# Fitting a nanobody to a methyltransferase helix and strand

An isoleucine on a helix stands out at this site, a greasy side chain with charged neighbours and a β-strand nearby. The target is an FkbM domain-containing methyltransferase protein from Alphaproteobacteria, and the binder is a 119-residue nanobody. All structures and binding effects here come from prediction, not measurement.

Target sequence: MIIKALQKLKSFGFEPKNILDIGANKGKWTLEVRKKVFINSQYTLIEAIDYNELEKLTIKYNNITFKNLLLDEKEHIVTWYEKRNTGDSIFKENTGYFDDCKEINRKTTTLDLSFSNNEFFDLIKIDCQGAEISILKGGKSLIEKASIIILEVPFMGEYNKGAPNFYEHIEYMNNIGYRVYDIVELHRIKDILIQIDIIFIKKGHHFESKVDNLIKELGR

Starting nanobody: QVQLVESGGGLVQAGGSLRLSCAASGSISGIIAMGWYRQAPGKQRELVAAIISSEETLYADSVKGRFTISRDNAKNTVYLQMNSLKPGDTAVYYCNLIRFLAGSVQRYWGQGTQVTVSS

Computed backbone of the complex, before any changes:
Amino acid sequence: MIIKALQKLKSFGFEPKNILDIGANKGKWTLEVRKKVFINSQYTLIEAIDYNELEKLTIKYNNITFKNLLLDEKEHIVTWYEKRNTGDSIFKENTGYFDDCKEINRKTTTLDLSFSNNEFFDLIKIDCQGAEISILKGGKSLIEKASIIILEVPFMGEYNKGAPNFYEHIEYMNNIGYRVYDIVELHRIKDILIQIDIIFIKKGHHFESKVDNLIKELGR
Amino acid sequence: QVQLVESGGGLVQAGGSLRLSCAASGSISGIIAMGWYRQAPGKQRELVAAIISSEETLYADSVKGRFTISRDNAKNTVYLQMNSLKPGDTAVYYCNLIRFLAGSVQRYWGQGTQVTVSS
Repeated sequence: MIIKALQKLKSFGFEPKNILDIGANKGKWTLEVRKKVFINSQYTLIEAIDYNELEKLTIKYNNITFKNLLLDEKEHIVTWYEKRNTGDSIFKENTGYFDDCKEINRKTTTLDLSFSNNEFFDLIKIDCQGAEISILKGGKSLIEKASIIILEVPFMGEYNKGAPNFYEHIEYMNNIGYRVYDIVELHRIKDILIQIDIIFIKKGHHFESKVDNLIKELGR
Repeated sequence: QVQLVESGGGLVQAGGSLRLSCAASGSISGIIAMGWYRQAPGKQRELVAAIISSEETLYADSVKGRFTISRDNAKNTVYLQMNSLKPGDTAVYYCNLIRFLAGSVQRYWGQGTQVTVSS
């Protein structure tokens, strides 16, 4: 459970000042974490769809703000598919299922272009259904300043043809100085593990020594 | 730029009433909400009441039934009628305007008006 894992990190002294929720959808993750773990943190939500629910959250909570951004590793123009009456969807293969979709050209941006050099986030969550590595590549400066990153990664499921697999996510996170800390959610469809949520901690973080000490105690 | 001018605060006895007003001037494009927040000493600023662009109203639980927010669109002004005031309502009341511009939420604050409720 993500909440129990975050409460454990809080017990180790993790008190994030700024939290970034990328792929926020209607803000459910932020609301749960704010209510149960980090009520005083500043929350910035990023979502490609301008949901009314996100606007209402910024009105209700002074410590929640929202950016309507389509994040990628670089700025460029992409085709965005917007469904009428059924919600929005991101890119689809041309398969003949676009009869109720509206095509729009949108400009992507990067995390590092979207924030000033003085901005930082202690905790970053990314759930963008296959765009996670691309988003991380666009946010090297912000990622360097973070302590904890949470990713939803594929296991047996694949979001898009050519999207990074499980191994590619783990390899990339290791290469940018993060290690796996915990697996906090398992998403199953018909008993097959499709996706998992993973907490990564920055290598050399003081939480590492606390965890290492607990593991040594277990060997007694 | 958006400028907010508050008025109507003051000292009132418990059970009394006050009416706050906030006039907005400047660019009004992309406004999603106008309303009131309050901050008591040592506490975080909290929502009191807001009107959103669809005319829906939002209230903090602590003020429901006692406070009423309304808007005069011709004057770009919001009003907060505060009835049955309690000492716990003592705070600086800030007018707030929220815009959604260039893909981002932007908040504008008034300078604040003191409301003091004596027991």

Numbering runs sequentially along each chain, without an antibody scheme. At the start, the binder's Ala33, Ile52, Leu58 and Ile98 gather around that isoleucine, target Ile59, while CDR3 follows the strand around target Phe66. Every change is made to the binder, and each trial is compared with the working design, the best so far.

## Trial 1

Q: Ile32 in CDR1 rests against target Glu55, and Ile52 in CDR2 against target Ile59. How do I32R and I52K affect the binder?

A: The variant is predicted to outperform the start and becomes the working design. Arg32 forms salt bridges with target Asp50 and Glu55, while Lys52 hydrogen-bonds to target Asn52 and packs against Glu55 and Ile59. Long, positive side chains plausibly suit this acidic patch, though neither change can be credited alone.

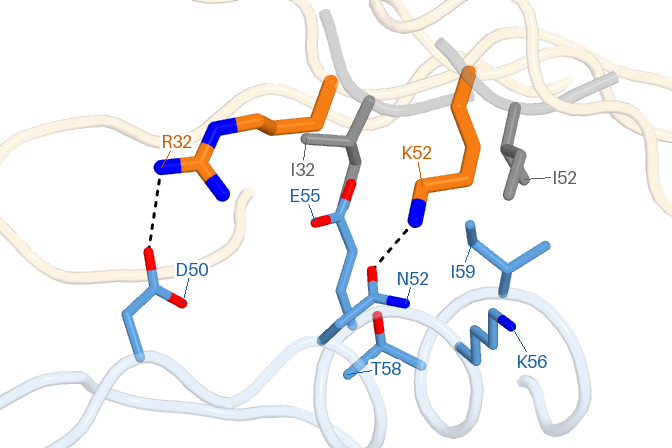
I32R and I52K near target Asp50, Asn52, Glu55 and Ile59, with old side chains gray, new ones orange and target residues blue. Dashes in these pictures mark polar contacts in a single prediction; the discussion ignores those that don't recur across predictions.

## Trial 2

Q: Arg32 pairs with the target's acids, and Phe100 in CDR3 lies against target Phe66 and Asn68. Would R32I with F100L disrupt binding?

A: No, predicted binding looks undisturbed, and the working design stays. Ile32 keeps only packing on target Glu55, and Leu100 only on Phe66. The tie suggests that Arg32's salt bridges are dispensable in this combination.

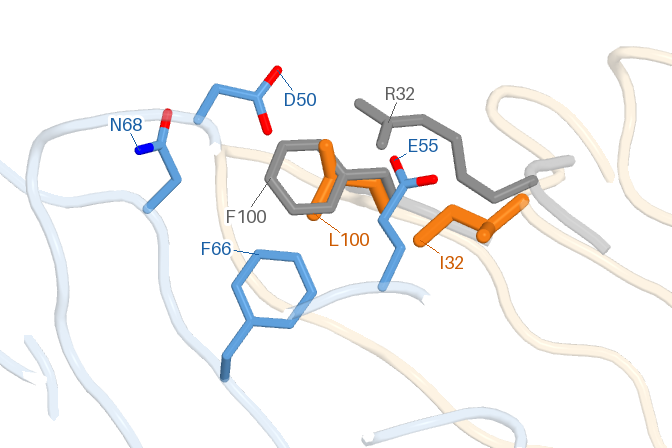
R32I and F100L near target Asp50, Glu55, Phe66 and Asn68.

## Trial 3

Q: Take the same residues, Arg32 at the target's acids and Phe100 at its strand. Does R32H with F100H improve binding, or is it a liability?

A: It is a predicted liability. His32 hydrogen-bonds to target Glu55, but His100 merely grazes that residue and leaves Phe66. Binder Val105 also loses its backbone bond and packing with Phe66. Polar histidine may hold CDR3 against the strand less well than a hydrophobic side chain.

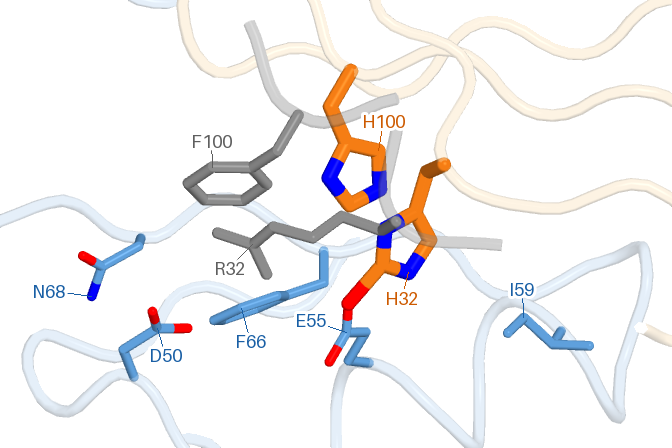
R32H and F100H near target Asp50, Glu55 and Phe66.

## Trial 4

Q: Arg107 in CDR3 hydrogen-bonds to the backbone of target Thr58, Tyr61 and Ile64, and leans on Asn62. Should R107A be avoided?

A: Yes, predicted binding drops sharply, and no reliable complex emerges. Arginine can donate hydrogen bonds to backbone carbonyls where the helix gives way to a loop, and alanine's methyl cannot. This lone change points to Arg107 as an anchor.

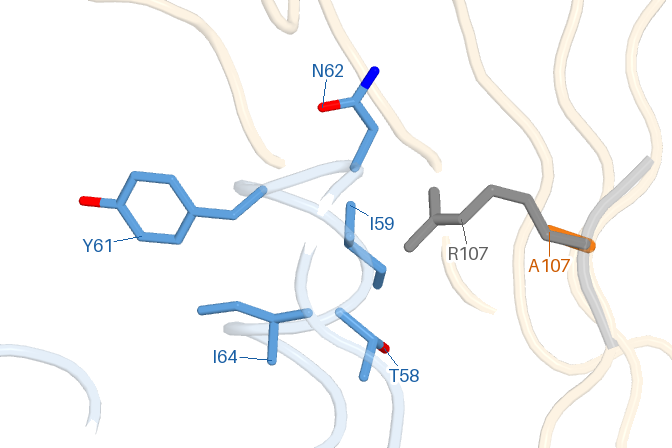
R107A laid onto the earlier design's pose, near target Thr58, Tyr61, Asn62 and Ile64.

## Trial 5

Q: Leu58 in CDR2 touches target Ile59. True or false: L58I would outperform the working design.

A: False, the two are predicted to tie, so leucine stays. Ile58 meets the same target residue, and a similarly sized hydrocarbon apparently serves equally well.

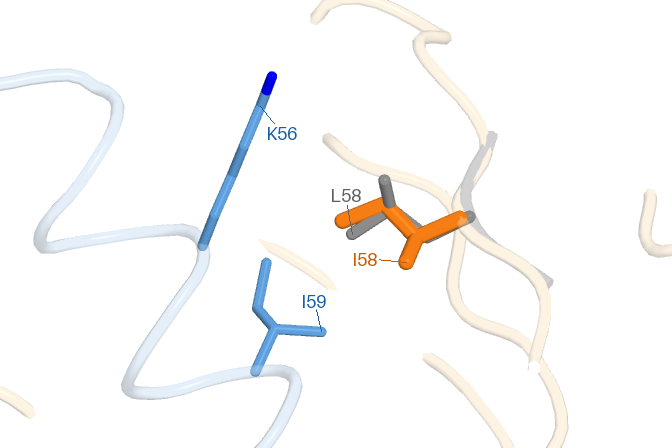
L58I near target Lys56 and Ile59.

## Trial 6

Q: In CDR3, Ile98 contacts target Ile59, while Val105 packs against target Phe66 and pairs with its backbone. How do I98F and V105Y affect the binder?

A: The variant probably underperforms in predicted binding. Phe98 reaches target Thr58 as well as Ile59. Tyr105 hydrogen-bonds to target Glu55 but loses the backbone pairing, and binder Phe100 comes off Phe66. The added rings may crowd CDR3 away from the strand.

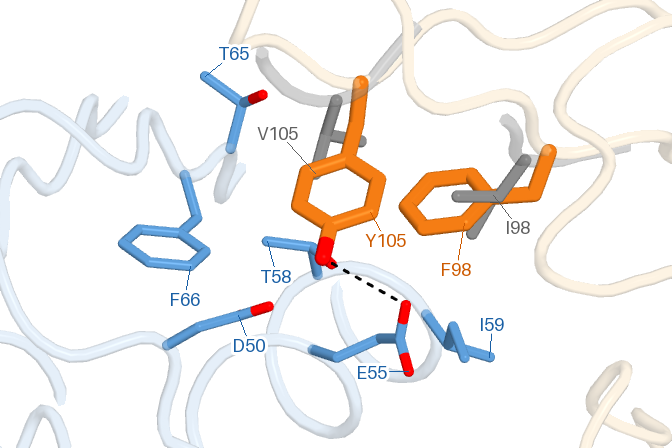
I98F and V105Y near target Glu55, Thr58, Ile59 and Phe66.

## Trial 7

Q: Gly103 in CDR3 shares a backbone hydrogen bond with target Asn68, and Ser104 hydrogen-bonds to target Lys67. Would G103A with S104R disrupt binding?

A: Yes, modelled binding weakens. Ala103 loses the backbone bond and only brushes the strand, while Arg104 puts positive charge beside target Lys67. Repulsion, the loss of glycine's flexibility, or both could be responsible.

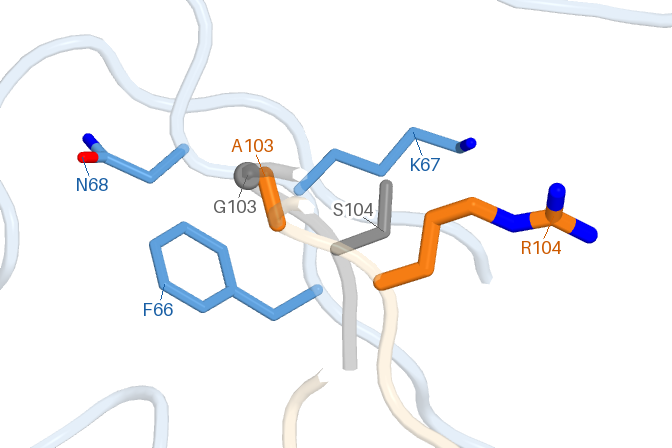
G103A and S104R near target Phe66, Lys67 and Asn68.

## Trial 8

Q: Arg32 forms salt bridges with target Asp50 and Glu55, and Glu56 in CDR2 forms one with target Lys56. Does R32E with E56I help binding, or is it a liability?

A: It is predicted to be a severe liability. Glu32 faces the like charge of target Glu55, and Ile56 finds no lasting partner. Trial 2 tolerates losing Arg32's charge, so the added repulsion or the broken link to Lys56 is the likelier cause.

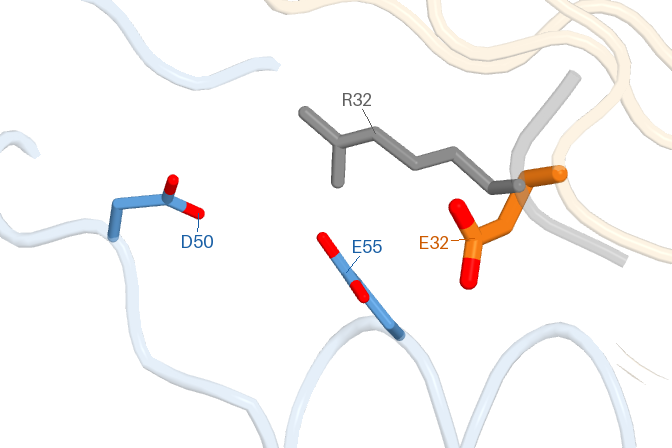
R32E near target Asp50 and Glu55.

## Trial 9

Q: Return to Arg32, paired with the target's acids, and Phe100, against target Phe66 and Asn68. Should R32Y with F100L be avoided?

A: Yes, computed binding drops. Tyr32 hydrogen-bonds to target Glu55 and touches Ile59, while Leu100 shifts from Phe66 to Glu55. This variant differs from trial 2 only at position 32, so alongside Leu100, tyrosine fares worse than isoleucine. Its bulk perhaps displaces CDR3.

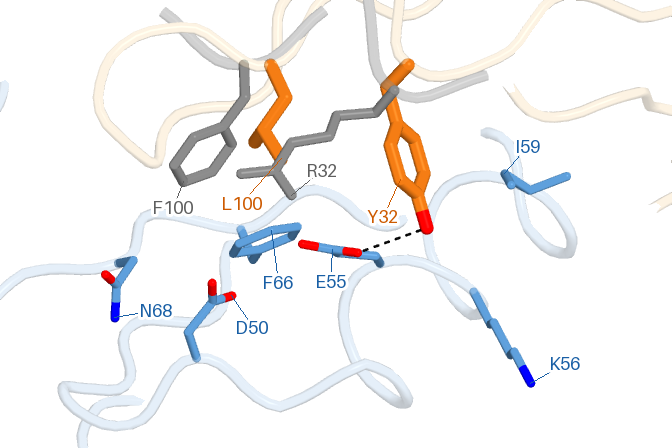
R32Y and F100L near target Glu55, Ile59 and Phe66.

## Trial 10

Q: Ala50 in CDR2 just grazes target Ile59, and Ser104 hydrogen-bonds to target Lys67. True or false: A50I with S104R would outperform the working design.

A: False, it is predicted to underperform by a wide margin. No dependable pose is found, so there are no new contacts to read. Crowding near target Ile59 and repulsion from Lys67 are both plausible.

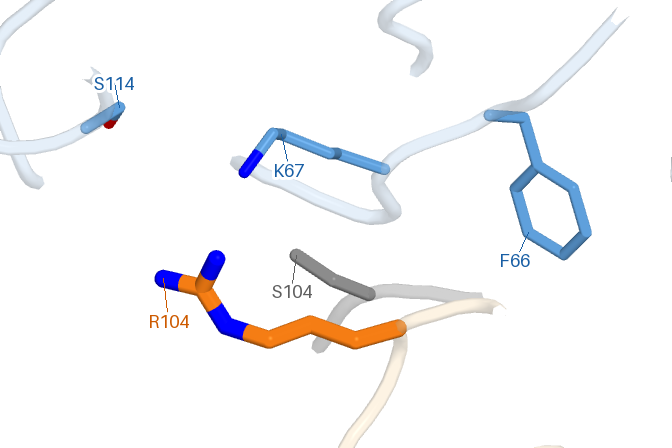
S104R near target Phe66 and Lys67.

## Trial 11

Q: Ala33 in CDR1 sits against target Ile59, and Phe100 against target Phe66 and Asn68. What is the effect of A33I with F100Y?

A: The variant is predicted to fall far below the working design. Ile33 touches target Glu55 as well as Ile59, and Tyr100 hydrogen-bonds to Glu55 while keeping Phe66. Meanwhile, binder Arg32 loses its salt bridge to Asp50, and both it and Lys52 stop packing on Glu55. The larger newcomers may be pushing their neighbours aside.

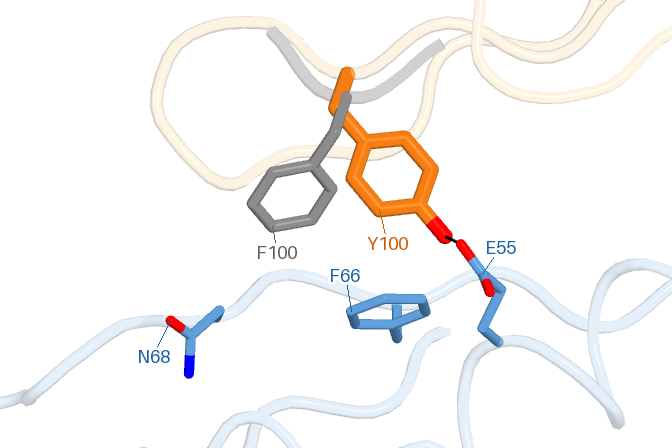
F100Y near target Glu55, Phe66 and Asn68.

## Trial 12

Q: Leu101 in CDR3 has no persistent contact with the target. Would L101I disrupt binding?

A: No, modelled binding is about the same, and leucine stays. Ile101 also keeps clear of the target, which probably explains the indifference.

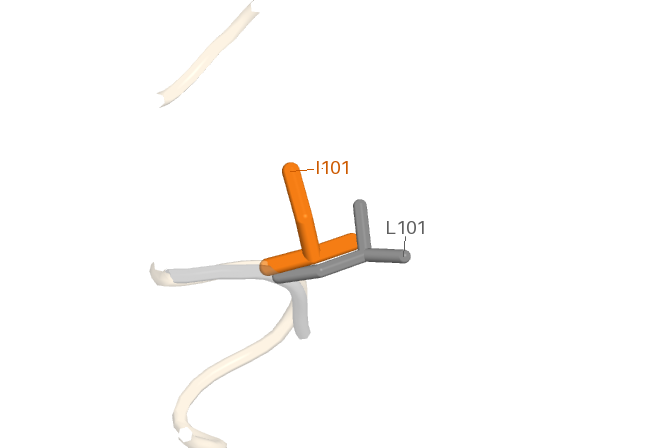
L101I, with no target residue close enough to be drawn.

## Trial 13

Q: Ala50 lightly touches target Ile59, and Gly103 pairs with the backbone of target Asn68. Does A50V with G103Y improve binding, or is it a liability?

A: It is a major predicted liability, yielding no trustworthy pose. Both positions may have little spare room. As in trial 10, enlarging Ala50 accompanies a steep fall, but it is never tested alone.

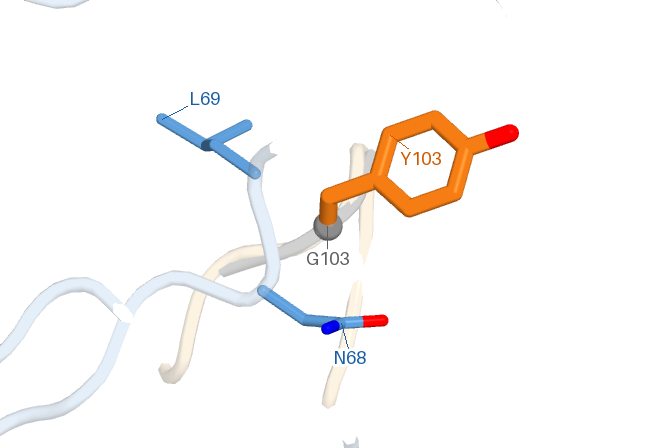
G103Y near target Asn68 and Leu69.

## Trial 14

Q: Val105 packs against target Phe66 and pairs with its backbone. Should V105T be avoided?

A: No, it boosts predicted binding and joins the working design. Thr105 keeps the backbone pairing, adds a side-chain hydrogen bond to the backbone of target Phe66, and packs against Thr58 and Thr65. Threonine has valine's compact, branched shape, so it probably supplies a useful hydroxyl without the crowding suspected for tyrosine.

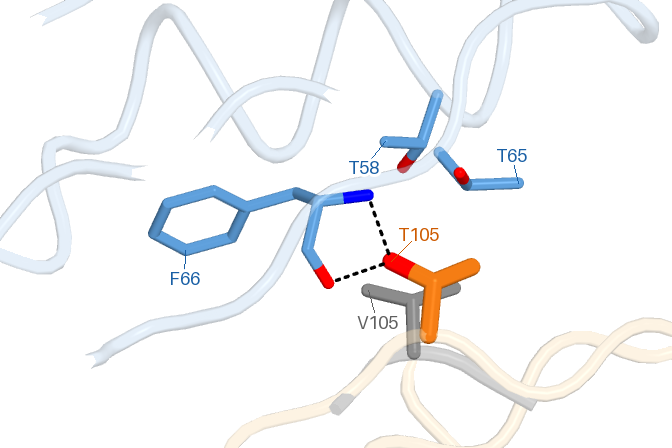
V105T near target Thr58, Thr65 and Phe66.

## Trial 15

Q: Ile98 presses against target Ile59. True or false: I98V would outperform the new working design.

A: False, it is expected to underperform. Val98, one carbon shorter, loses target Ile59 and only skims Thr58. Binder Tyr37 gains hydrogen bonds to the backbone of target Lys60 and Asn62, but these apparently cannot replace the hydrophobic contact.

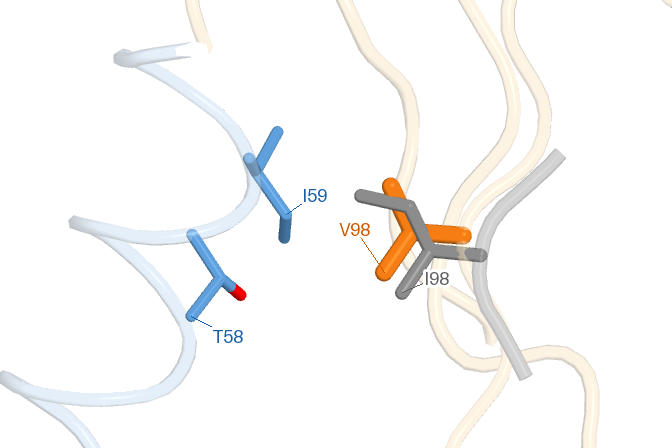
I98V near target Thr58 and Ile59.

## Trial 16

Q: Ser104 hydrogen-bonds to target Lys67. How does S104T compare with the working design?

A: It probably matches it in predicted binding, so serine stays. Thr104 packs against target Lys67 instead of hydrogen-bonding, which suggests that either small, uncharged side chain will do.

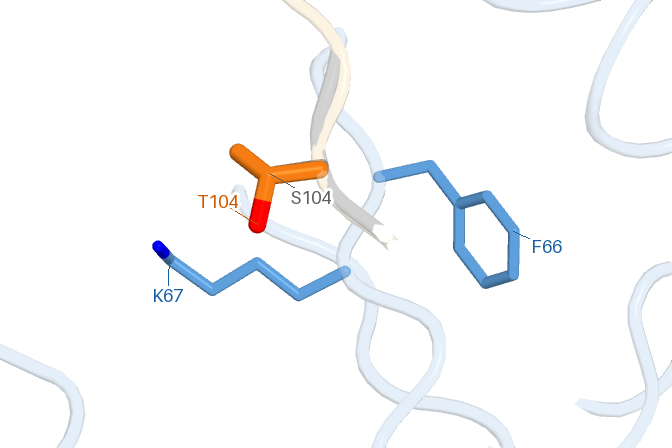
S104T near target Phe66 and Lys67.

## Trial 17

Q: The binder's own Glu55, in CDR2, makes no steady target contact, while Phe100 now touches target Asp50, Phe66 and Asn68. Would E55G with F100L disrupt binding?

A: Yes, predicted binding falls steeply. Neither Gly55 nor Leu100 holds a target contact, and binder Gln44 loses its hydrogen bond to target Asn40. Lost ring packing may matter, or glycine may loosen CDR2. Because the F100L variant in trial 2 ties in another background, leucine cannot simply take the blame.

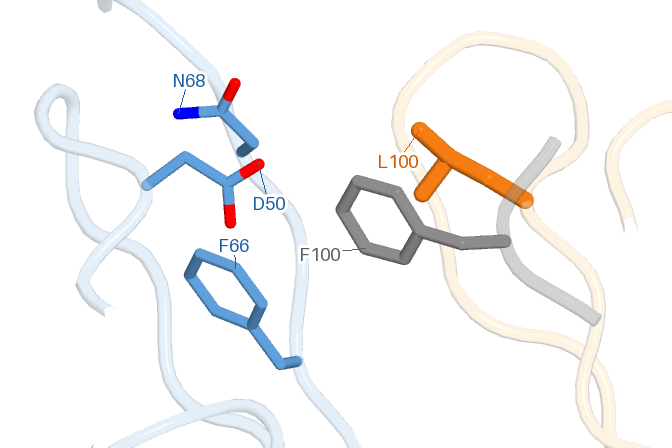
F100L near target Asp50, Phe66 and Asn68.

## What this target wants

The best design overall carries I32R, I52K and V105T. It is predicted to bind far better than the start, with a confidently modelled interface.

Final nanobody: QVQLVESGGGLVQAGGSLRLSCAASGSISGIRAMGWYRQAPGKQRELVAAIKSSEETLYADSVKGRFTISRDNAKNTVYLQMNSLKPGDTAVYYCNLIRFLAGSTQRYWGQGTQVTVSS

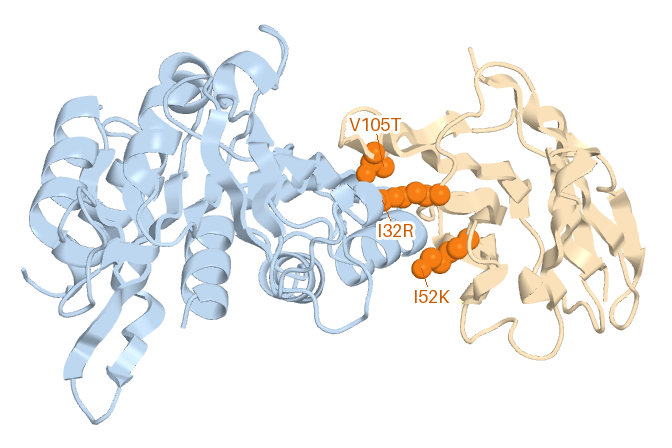
The whole final complex, target pale blue and binder pale orange, with side chains that differ from the start as orange spheres.

The predictions favor a snug hydrophobic fit around target Ile59, with isoleucine at binder position 98 and leucine or isoleucine at 58. They favor Arg107 for gripping the target's backbone at the helix end. Along the target's strand, they favor Thr105, Gly103, serine or threonine at 104, and Phe100 against Phe66.

Among charged residues, they favor Arg32 and Lys52 together facing the acidic patch of target Asp50 and Glu55, although Arg32 is not indispensable, with binder Glu56 kept opposite target Lys56.

The clearest things to avoid are shortening Arg107 or Ile98, each of which lowers predicted binding on its own. With less certainty, since the evidence comes from paired changes, the predictions also disfavor like charges facing target Glu55 or Lys67, larger side chains at binder positions 33, 50 and 103, and aromatic rings at 32, 98 and 105.